# Varying a minibinder against LSm3

The target is U6 snRNA-associated Sm-like protein LSm3.

Target sequence: MADETEQVPAINVKEPLDLIRLSLDERIYVKMRNERELRGRLHAYDQHLNMVLGEAEETVTTVEIDEETYEEVYRTTKRNISMLFVRGDGVILVSPPSMRAPI

Starting binder sequence: SKKVREKVIKFIEEVFEELLELEDEIKTPKYRRKLRKLREEAMEFFNEAIDELEEEIEEAEDNEELLEDLAFLKLVRNVMRPFFKQKKKEAQ

Computed backbone of the complex, before any changes:
């Protein structure tokens, strides 16, 4: 899996608002705190990365303990949300949507 | 300015939480009444906050952040109108 390389080399992280402005009315990927990931159409944003997403997909990863093995088990839950508000103080990364489907 | 922004953000979060709860329910008369009430409250709140910011902007000489706050409020208000109005139910 190649997602560990951070951002695509052609994207300059020093100008996050420029990337977001170009993504208005386009789909974007948003990495949030607490193992939440969002993909949705960017309807609105501000300088603090508060955002309104439409037609969004939320993916949440949680950790559970397997009662038989006592090992950590990672589980993902996906939700479709027609309209979603995103607080900017929880945003880690904003980028174009992934070209590769999650495995 | 920061007080207005945080008040609006908190209100926006509450509106979206209510909208999410309504999204899980069947379209019923109760659902339509709650959605109509939510729309009226949201639009009134946004309009009041926008008016307040416009007054602050007239007073301030260095108002770049206030202008960004105003633009954000207006954009969110526009985005939310279609979600409260039954745009797919409009007759041709």
């Amino acid at each position: 899996m190649a997602d560990e390389t951070e951002q695509v080399p052609a994207i300059n992280v020093k100008e996050p608002l420029d990337l977001i402005r170009l993504s208005l009315d386009e789909r974007i990927y948003v990495k949030m705190r607490n193992e939440r990931e969002l993909r949705g159409r960017l309807h609105a944003y501000d300088q603090h990365l508060n955002m309104v997403l439409g037609e969004a997909e939320e993916t949440v990863t949680t950790v559970e303990i397997d009662e038989e093995t006592y090992e950590e088990v990672y589980r993902t839950t996906k939700r479709n949300i027609s309209m979603l508000f995103v607080r900017g103080d929880g945003v880690i990364l904003v980028s174009p949507p992934s070209m590769r489907a999650p495995i | 300015s920061k007080k207005v922004r945080e008040k609006v953000i908190k209100f926006i979060e509450e509106v979206f939480e209510e909208l999410l709860e309504l999204e899980d329910e069947i379209k019923t008369p109760k659902y339509r009444r709650k959605l109509r009430k939510l729309r009226e409250e949201a639009m009134e709140f946004f309009n009041e906050a926008i008016d307040e910011l416009e007054e602050e902007i007239e007073e301030a000489e260095d108002n770049e952040e206030l202008l960004e706050d105003l633009a954000f409020l207006k954009l969110v208000r526009n985005v939310m109108r279609p979600f409260f109005k039954q745009k797919k139910k409009e007759a041709q």

Every structure here, and every verdict on whether a change strengthens, weakens or preserves binding, is computed rather than measured.

## 1. I9K/F16K/E23K

Is the I9K/F16K/E23K variant expected to keep, gain or lose binding? It is predicted to lose a great deal, so the starting design remains the running best.

In the binder's first helix, I9 rests on target N50 and F85, and F16 covers target V52, M83, L84 and F85. Binder loop residue E23 hydrogen-bonds to target S82. The variant cannot be placed reliably. Burying a charged lysine in F16's hydrophobic patch is plausibly costly, though any of the changes could contribute.

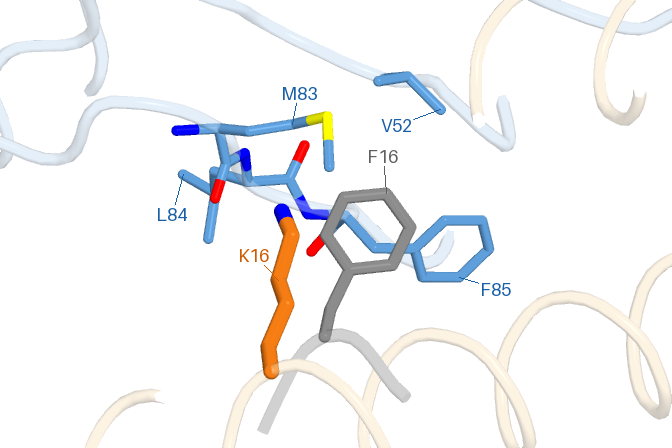
F16K overlaid on the earlier pose, with the old side chain gray, the new one orange, and target V52, M83, L84 and F85 blue. Here and below, any dashes link polar atoms that lie close in one sampled model; the text follows the consensus of the predictions, so the two can differ.

## 2. E68I/F72Y

Could E68I/F72Y boost predicted affinity for the target? No, it is expected to weaken binding sharply.

Both positions lie in the binder's third helix, where E68 hydrogen-bonds to target Q47 and F72 lies against target Y45, D46 and N50. Isoleucine cannot make that bond, and tyrosine adds a hydroxyl that may not fit. Without a dependable model of the complex, both explanations are tentative.

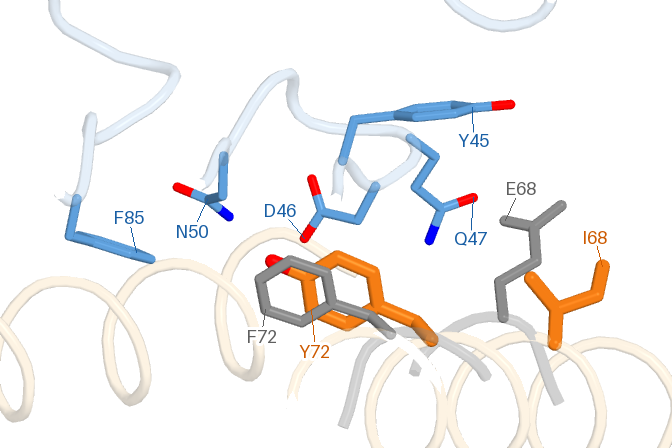
F72Y and E68I overlaid on the earlier pose, beside target Y45, D46, Q47 and N50.

## 3. F16M/F72P/F83R

Is F16M/F72P/F83R an improvement over the running best? No, it is predicted to be a large step backward.

The binder gives up aromatic rings at F16, F72 and F83, the last of which leans on target M83 from the third helix. No convincing bound arrangement emerges. Lost hydrophobic contact is a likely cause, and proline may also distort the helix.

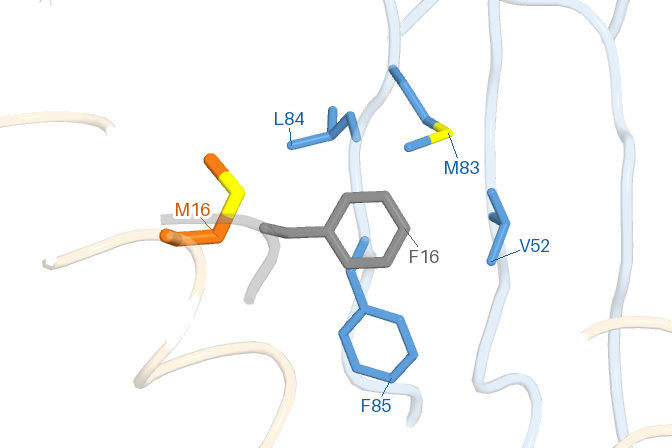
F16M overlaid on the earlier pose, with target V52, M83, L84 and F85.

## 4. F16W/M80L

Is F16W/M80L expected to keep, gain or lose binding? A heavy loss is predicted.

Tryptophan keeps binder position 16 aromatic but may be too bulky for the patch around target V52 and F85. Binder M80, in the third helix, only grazes target M83, although replacing it could disturb the binder's own core. The variant's placement is too uncertain to separate these possibilities.

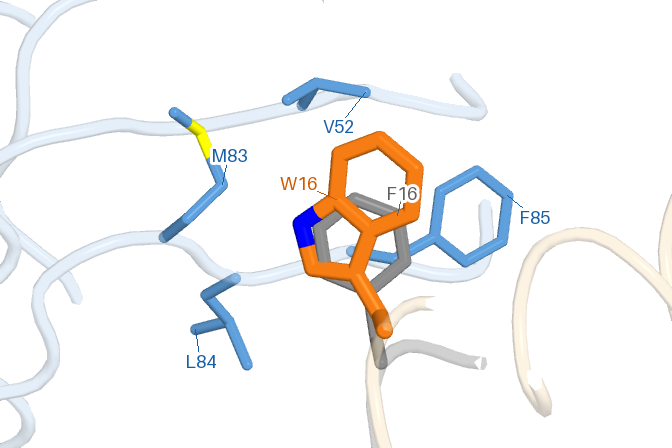
F16W with target V52, M83, L84 and F85.

## 5. E23Q/F72D/L75R

Could E23Q/F72D/L75R strengthen modelled binding? No, predicted binding falls steeply, and the new contacts cannot be assigned.

F72D replaces a binder ring with a negative charge near target D46, where repulsion is plausible. E23Q neutralizes the binder's partner for target S82, while L75R puts a long, positive side chain where the third helix meets target A44. The combined loss does not show that each change is harmful.

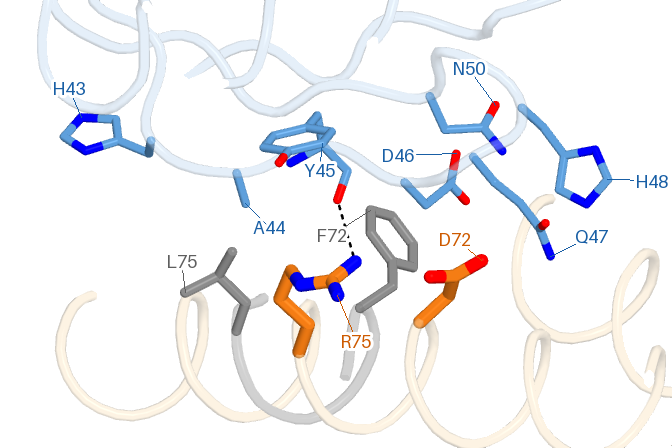
F72D and L75R with target H43, A44, Y45, D46 and N50.

## 6. I12M/F16W/F72W

Does I12M/F16W/F72W improve on the running best? No, it is computed to be far worse.

Binder I12, in the first helix, touches target F85 and here becomes a more flexible methionine, while binder F16 and F72 both grow. No trustworthy complex results. As in variant 4, staying hydrophobic is not enough, which suggests that shape matters on this surface.

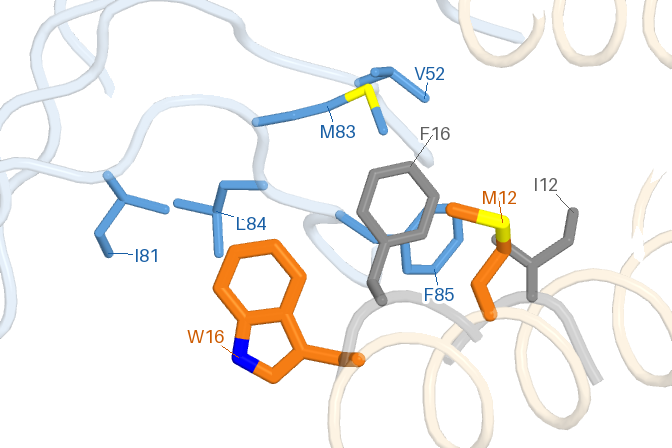
F16W and I12M overlaid on the earlier pose, near target V52, M83, L84 and F85.

## 7. E6K/E65D/L75M

Is E6K/E65D/L75M expected to keep, gain or lose binding? It is predicted to lose substantially.

Binder E6, in the first helix, has no lasting target contact. In the third helix, binder E65 brushes target Q47 and H48, and binder L75 meets target A44. The variant reverses a charge, shortens an acid and swaps a hydrophobic side chain, leaving its placement uncertain. These modest contacts do not explain so large a loss.

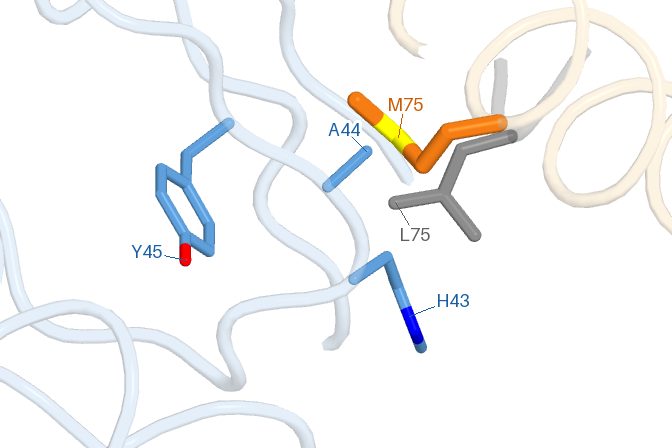
L75M overlaid on the earlier pose, beside target H43, A44 and Y45.

## 8. E13D/E65M/L75Q

Could E13D/E65M/L75Q raise predicted affinity? No, computed affinity drops greatly, with no clear bound position.

Binder E13, in the first helix, lies against target F85 and forms a salt bridge with target R87. Aspartate keeps the charge but may lack the reach. The binder also loses an acid at 65 and turns polar at 75, so the cause remains open.

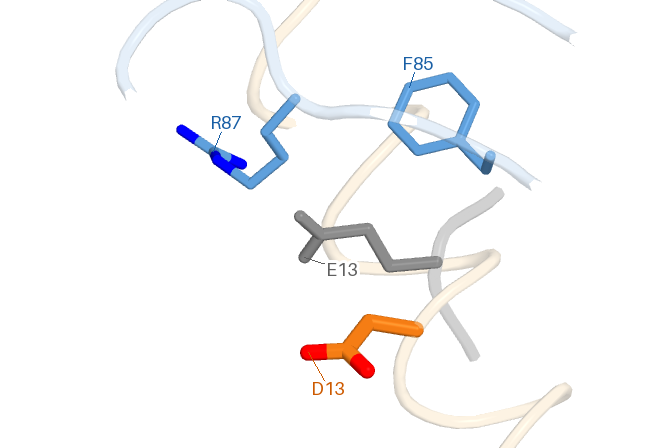
E13D overlaid on the earlier pose, with target F85 and R87.

## 9. E6Y/E68Y/F83L

Is E6Y/E68Y/F83L an improvement over the running best? No, it is predicted to be on par, and it is not carried forward.

Binder Y6 gains a glancing contact with target R87, binder Y68 loses the hydrogen bond to target Q47, and binder L83 still meets target M83. Elsewhere, binder F72 reaches target A44 while binder V76 leaves target V52. Neither the Q47 bond nor a ring at binder position 83 appears essential, though gains and losses could cancel.

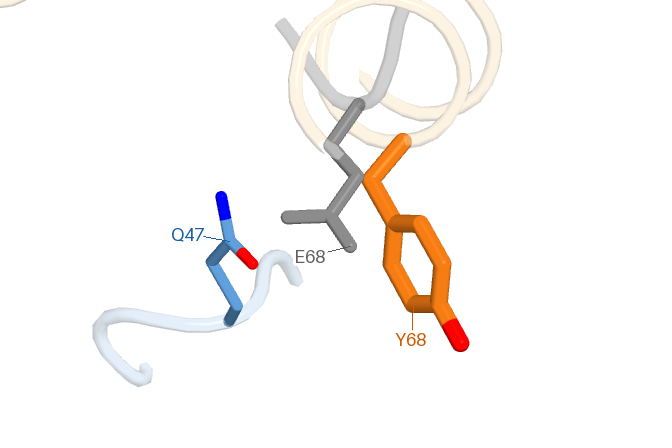
E68Y beside target Q47.

## 10. L75R/F83Y

Is L75R/F83Y expected to keep, gain or lose binding? A large gain is predicted, and this variant becomes the running best.

Where binder L75 touches target A44, R75 reaches target L24, forms a salt bridge with target D25 and hydrogen-bonds to the backbone of target H43. Binder Y83 keeps the contact with target M83 and adds packing and a hydrogen bond to target S82. Binder E23 loses a bond to that serine, and binder F72 and V76 shift contacts as in variant 9.

Both new side chains pair a nonpolar stretch with a polar tip, which seems to suit these mixed sites, but neither can be credited alone. L75R also appears in variant 5, suggesting that its companions drive that loss.

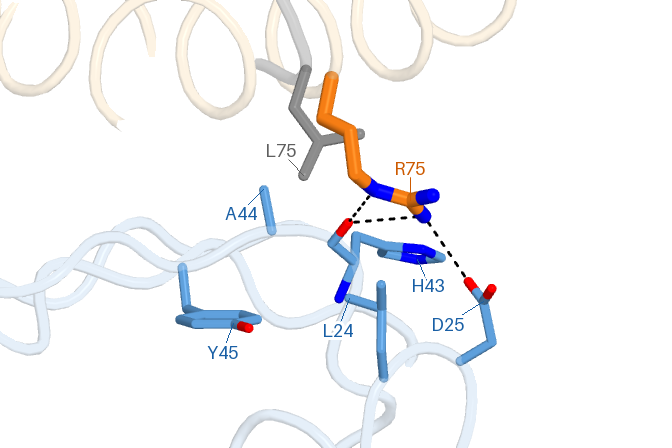
L75R with target L24, D25, H43 and A44.

## 11. F16I/E65P/Y83M

Could F16I/E65P/Y83M boost predicted binding? No, it is expected to weaken it severely.

Binder I16 touches the same target residues as F16, though perhaps less snugly than a flat ring. Binder P65 loses the hydrogen bond that E65 makes to target Q47 in the running best, and may strain its helix. Y83M preserves contact with target M83 but drops the bond to target S82. Binder E23 regains its own bond there, apparently without compensating.

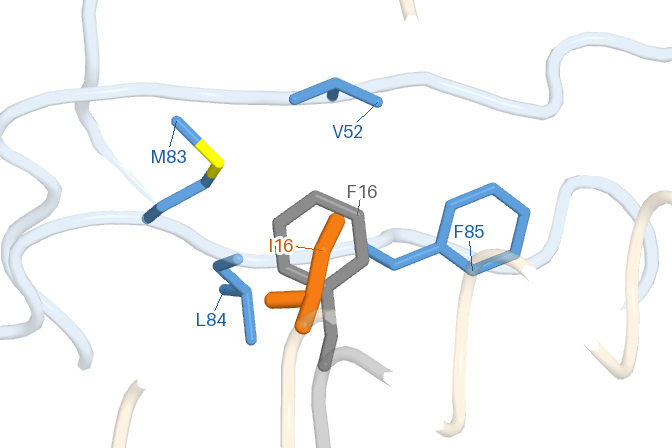
F16I against target V52, M83, L84 and F85.

## 12. I12Y/E65D/V79I

Does I12Y/E65D/V79I improve on the running best? No, it is a major predicted setback, and the complex is unresolved.

Binder V79 sits against target H43 and M83 from the third helix, while binder I12 meets target F85. Larger side chains may crowd either site. The shorter binder D65 may also miss the hydrogen bond to target Q47.

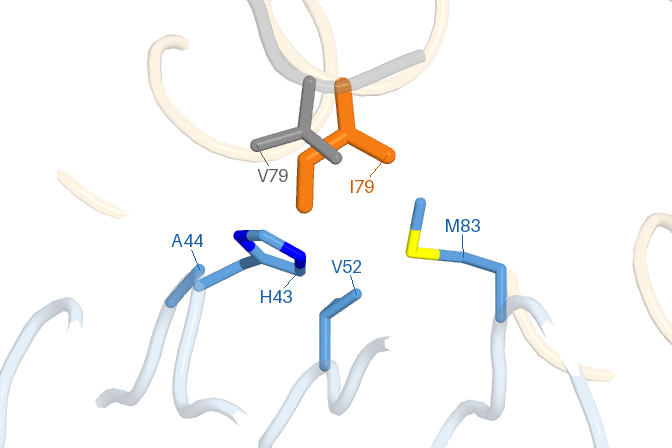
V79I overlaid on the earlier pose, near target H43, A44, V52 and M83.

## 13. I9Y/V79H

Is I9Y/V79H expected to keep, gain or lose binding? It is predicted to lose a great deal.

Binder Y9 retains contact with target N50 and F85, reaches target R87, and hydrogen-bonds to target D46 and N50. Binder H79 keeps target H43 but loses target M83. That lost hydrophobic contact, or the cost of stripping water from polar groups, may outweigh the new bonds. Extra contacts do not guarantee better predicted binding.

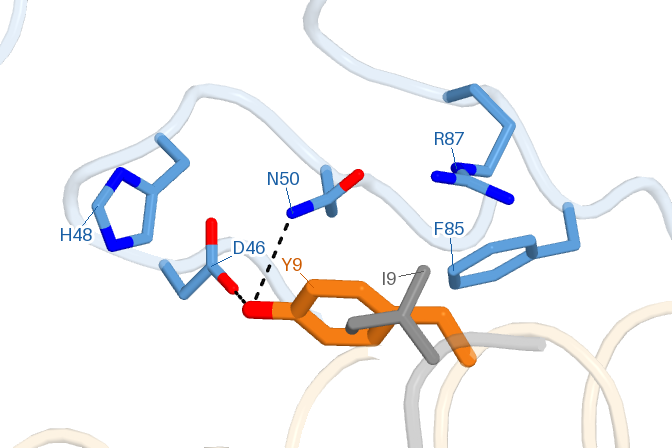
I9Y with target D46, N50, F85 and R87.

## 14. E13W/E68S/V79T

Could E13W/E68S/V79T increase predicted affinity? No, it is expected to lower it sharply.

Binder W13 still lies against target F85 and R87 but cannot form glutamate's salt bridge. Binder S68 loses a faint contact with target Q47, and binder T79 keeps valine's neighbors while bringing a hydroxyl near target M83. The whole binder also shifts, so the missing charge pair is only one plausible cause.

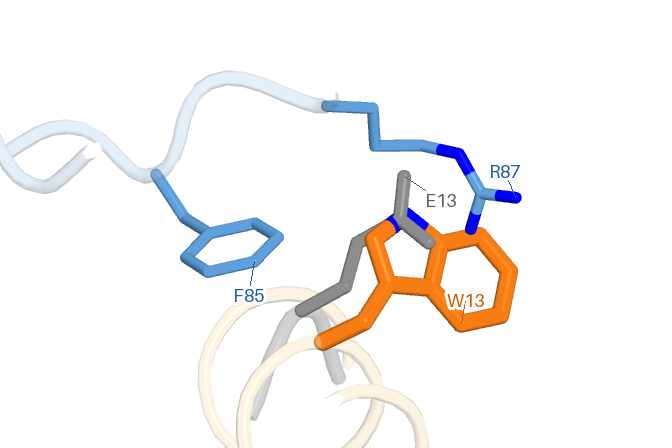
E13W beside target F85 and R87.

## 15. F16P/E23K/F72H

Is F16P/E23K/F72H better than the running best? No, it is predicted to be much worse, with no credible placement on the target.

Proline removes the binder's F16 ring and may kink the first helix. Histidine is smaller and more polar than binder F72, which now spans target A44, Y45, D46 and N50. Binder E23 only skims target S82, so its charge reversal may matter less.

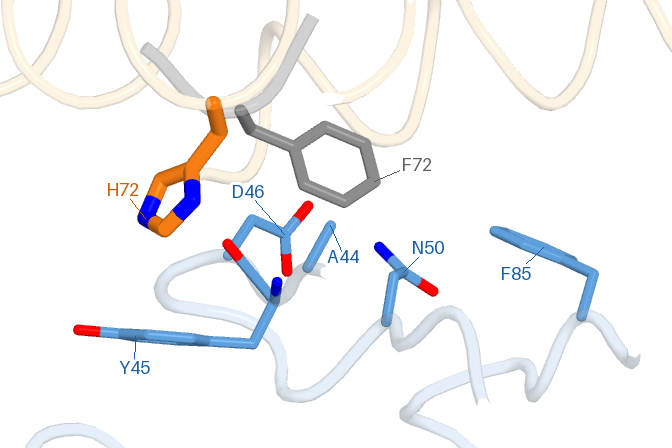
F72H overlaid on the earlier pose, with target A44, Y45, D46 and N50.

## 16. R5K/L20Q/P82R

Is R5K/L20Q/P82R expected to keep, gain or lose binding? A gain is predicted, making this the running best.

In the binder's first helix, K5 trades R5's contact with target H48 for a salt bridge with target D46. Binder L20 hardly reaches target R79, whereas Q20 rests on target I81 and hydrogen-bonds through its amide to the backbone of target N80. Binder position 82 has no stable target contact before or after, but replacing proline may steady the third helix.

Neighboring contacts adjust too: binder E65 switches its hydrogen bond from target Q47 to H48, binder F72 reaches target F85, and binder D69 comes near the like-charged target D46. No single change can be credited.

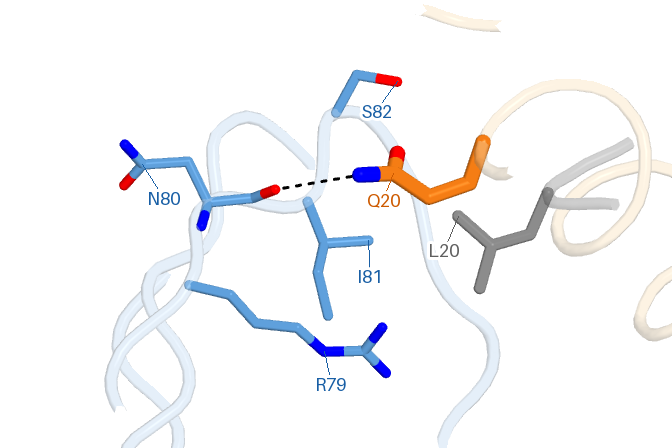
L20Q with target R79, N80, I81 and S82.

## 17. E6L/I9V/E13L

Could E6L/I9V/E13L boost predicted binding? No, it is expected to weaken binding greatly, and the running best stands.

In the running best, binder E6 and E13 both form salt bridges with target R87, which leucine cannot do. I9V also trims a binder side chain touching target F85. The variant has no reliable bound structure, but lost charge pairing is a reasonable inference.

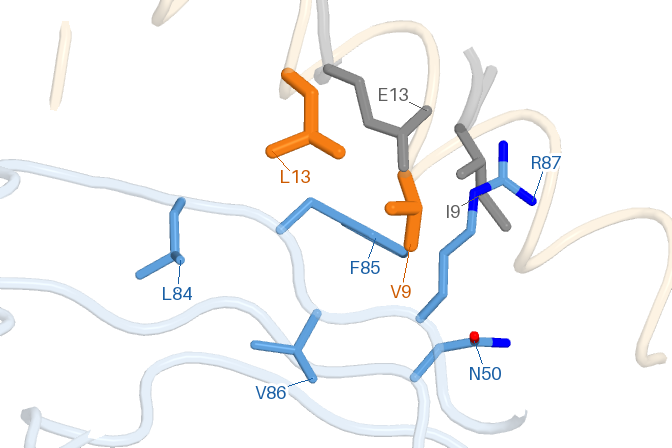
E13L and I9V overlaid on the earlier pose, near target N50, F85 and R87.

## What LSm3 wants from a binder

The best design overall is variant 16, which carries R5K/L20Q/L75R/P82R/F83Y relative to the start. It is predicted to bind far better than the starting design, with a confidently modelled interface.

Final binder sequence: SKKVKEKVIKFIEEVFEELQELEDEIKTPKYRRKLRKLREEAMEFFNEAIDELEEEIEEAEDNEELLEDLAFLKRVRNVMRRYFKQKKKEAQ

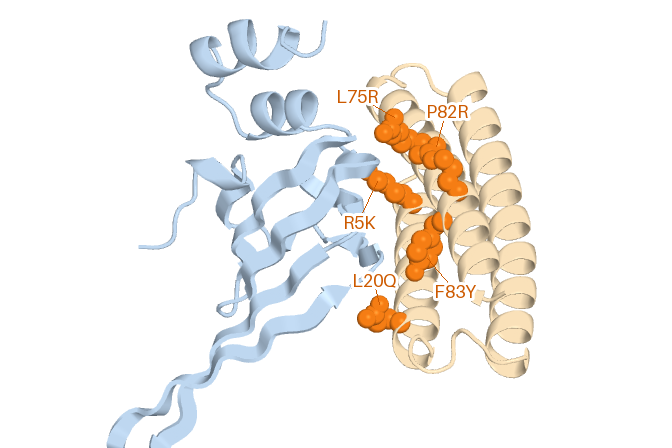
The final complex, with the target pale blue, the binder pale orange, and side chains that differ from the start as orange spheres.

The predictions favor a hydrophobic center over target V52, M83, L84 and F85, supplied by binder I9, I12, F16, F72, V76 and V79. They favor phenylalanine at binder positions 16 and 72, isoleucine at 9 and 12, and valine at 79. Every variant replacing one of these fares far worse, although changes always come in groups.

Around that center, they favor polar binder side chains that reach a partner: K5 for target D46, E6 and E13 for target R87, Q20 for the backbone of target N80, R75 for target D25 and the H43 backbone, and Y83 for target S82.

They disfavor charge, proline or extra bulk in the hydrophobic center, smaller substitutes for its phenylalanines, and shortening or neutralizing the binder's E13 opposite target R87.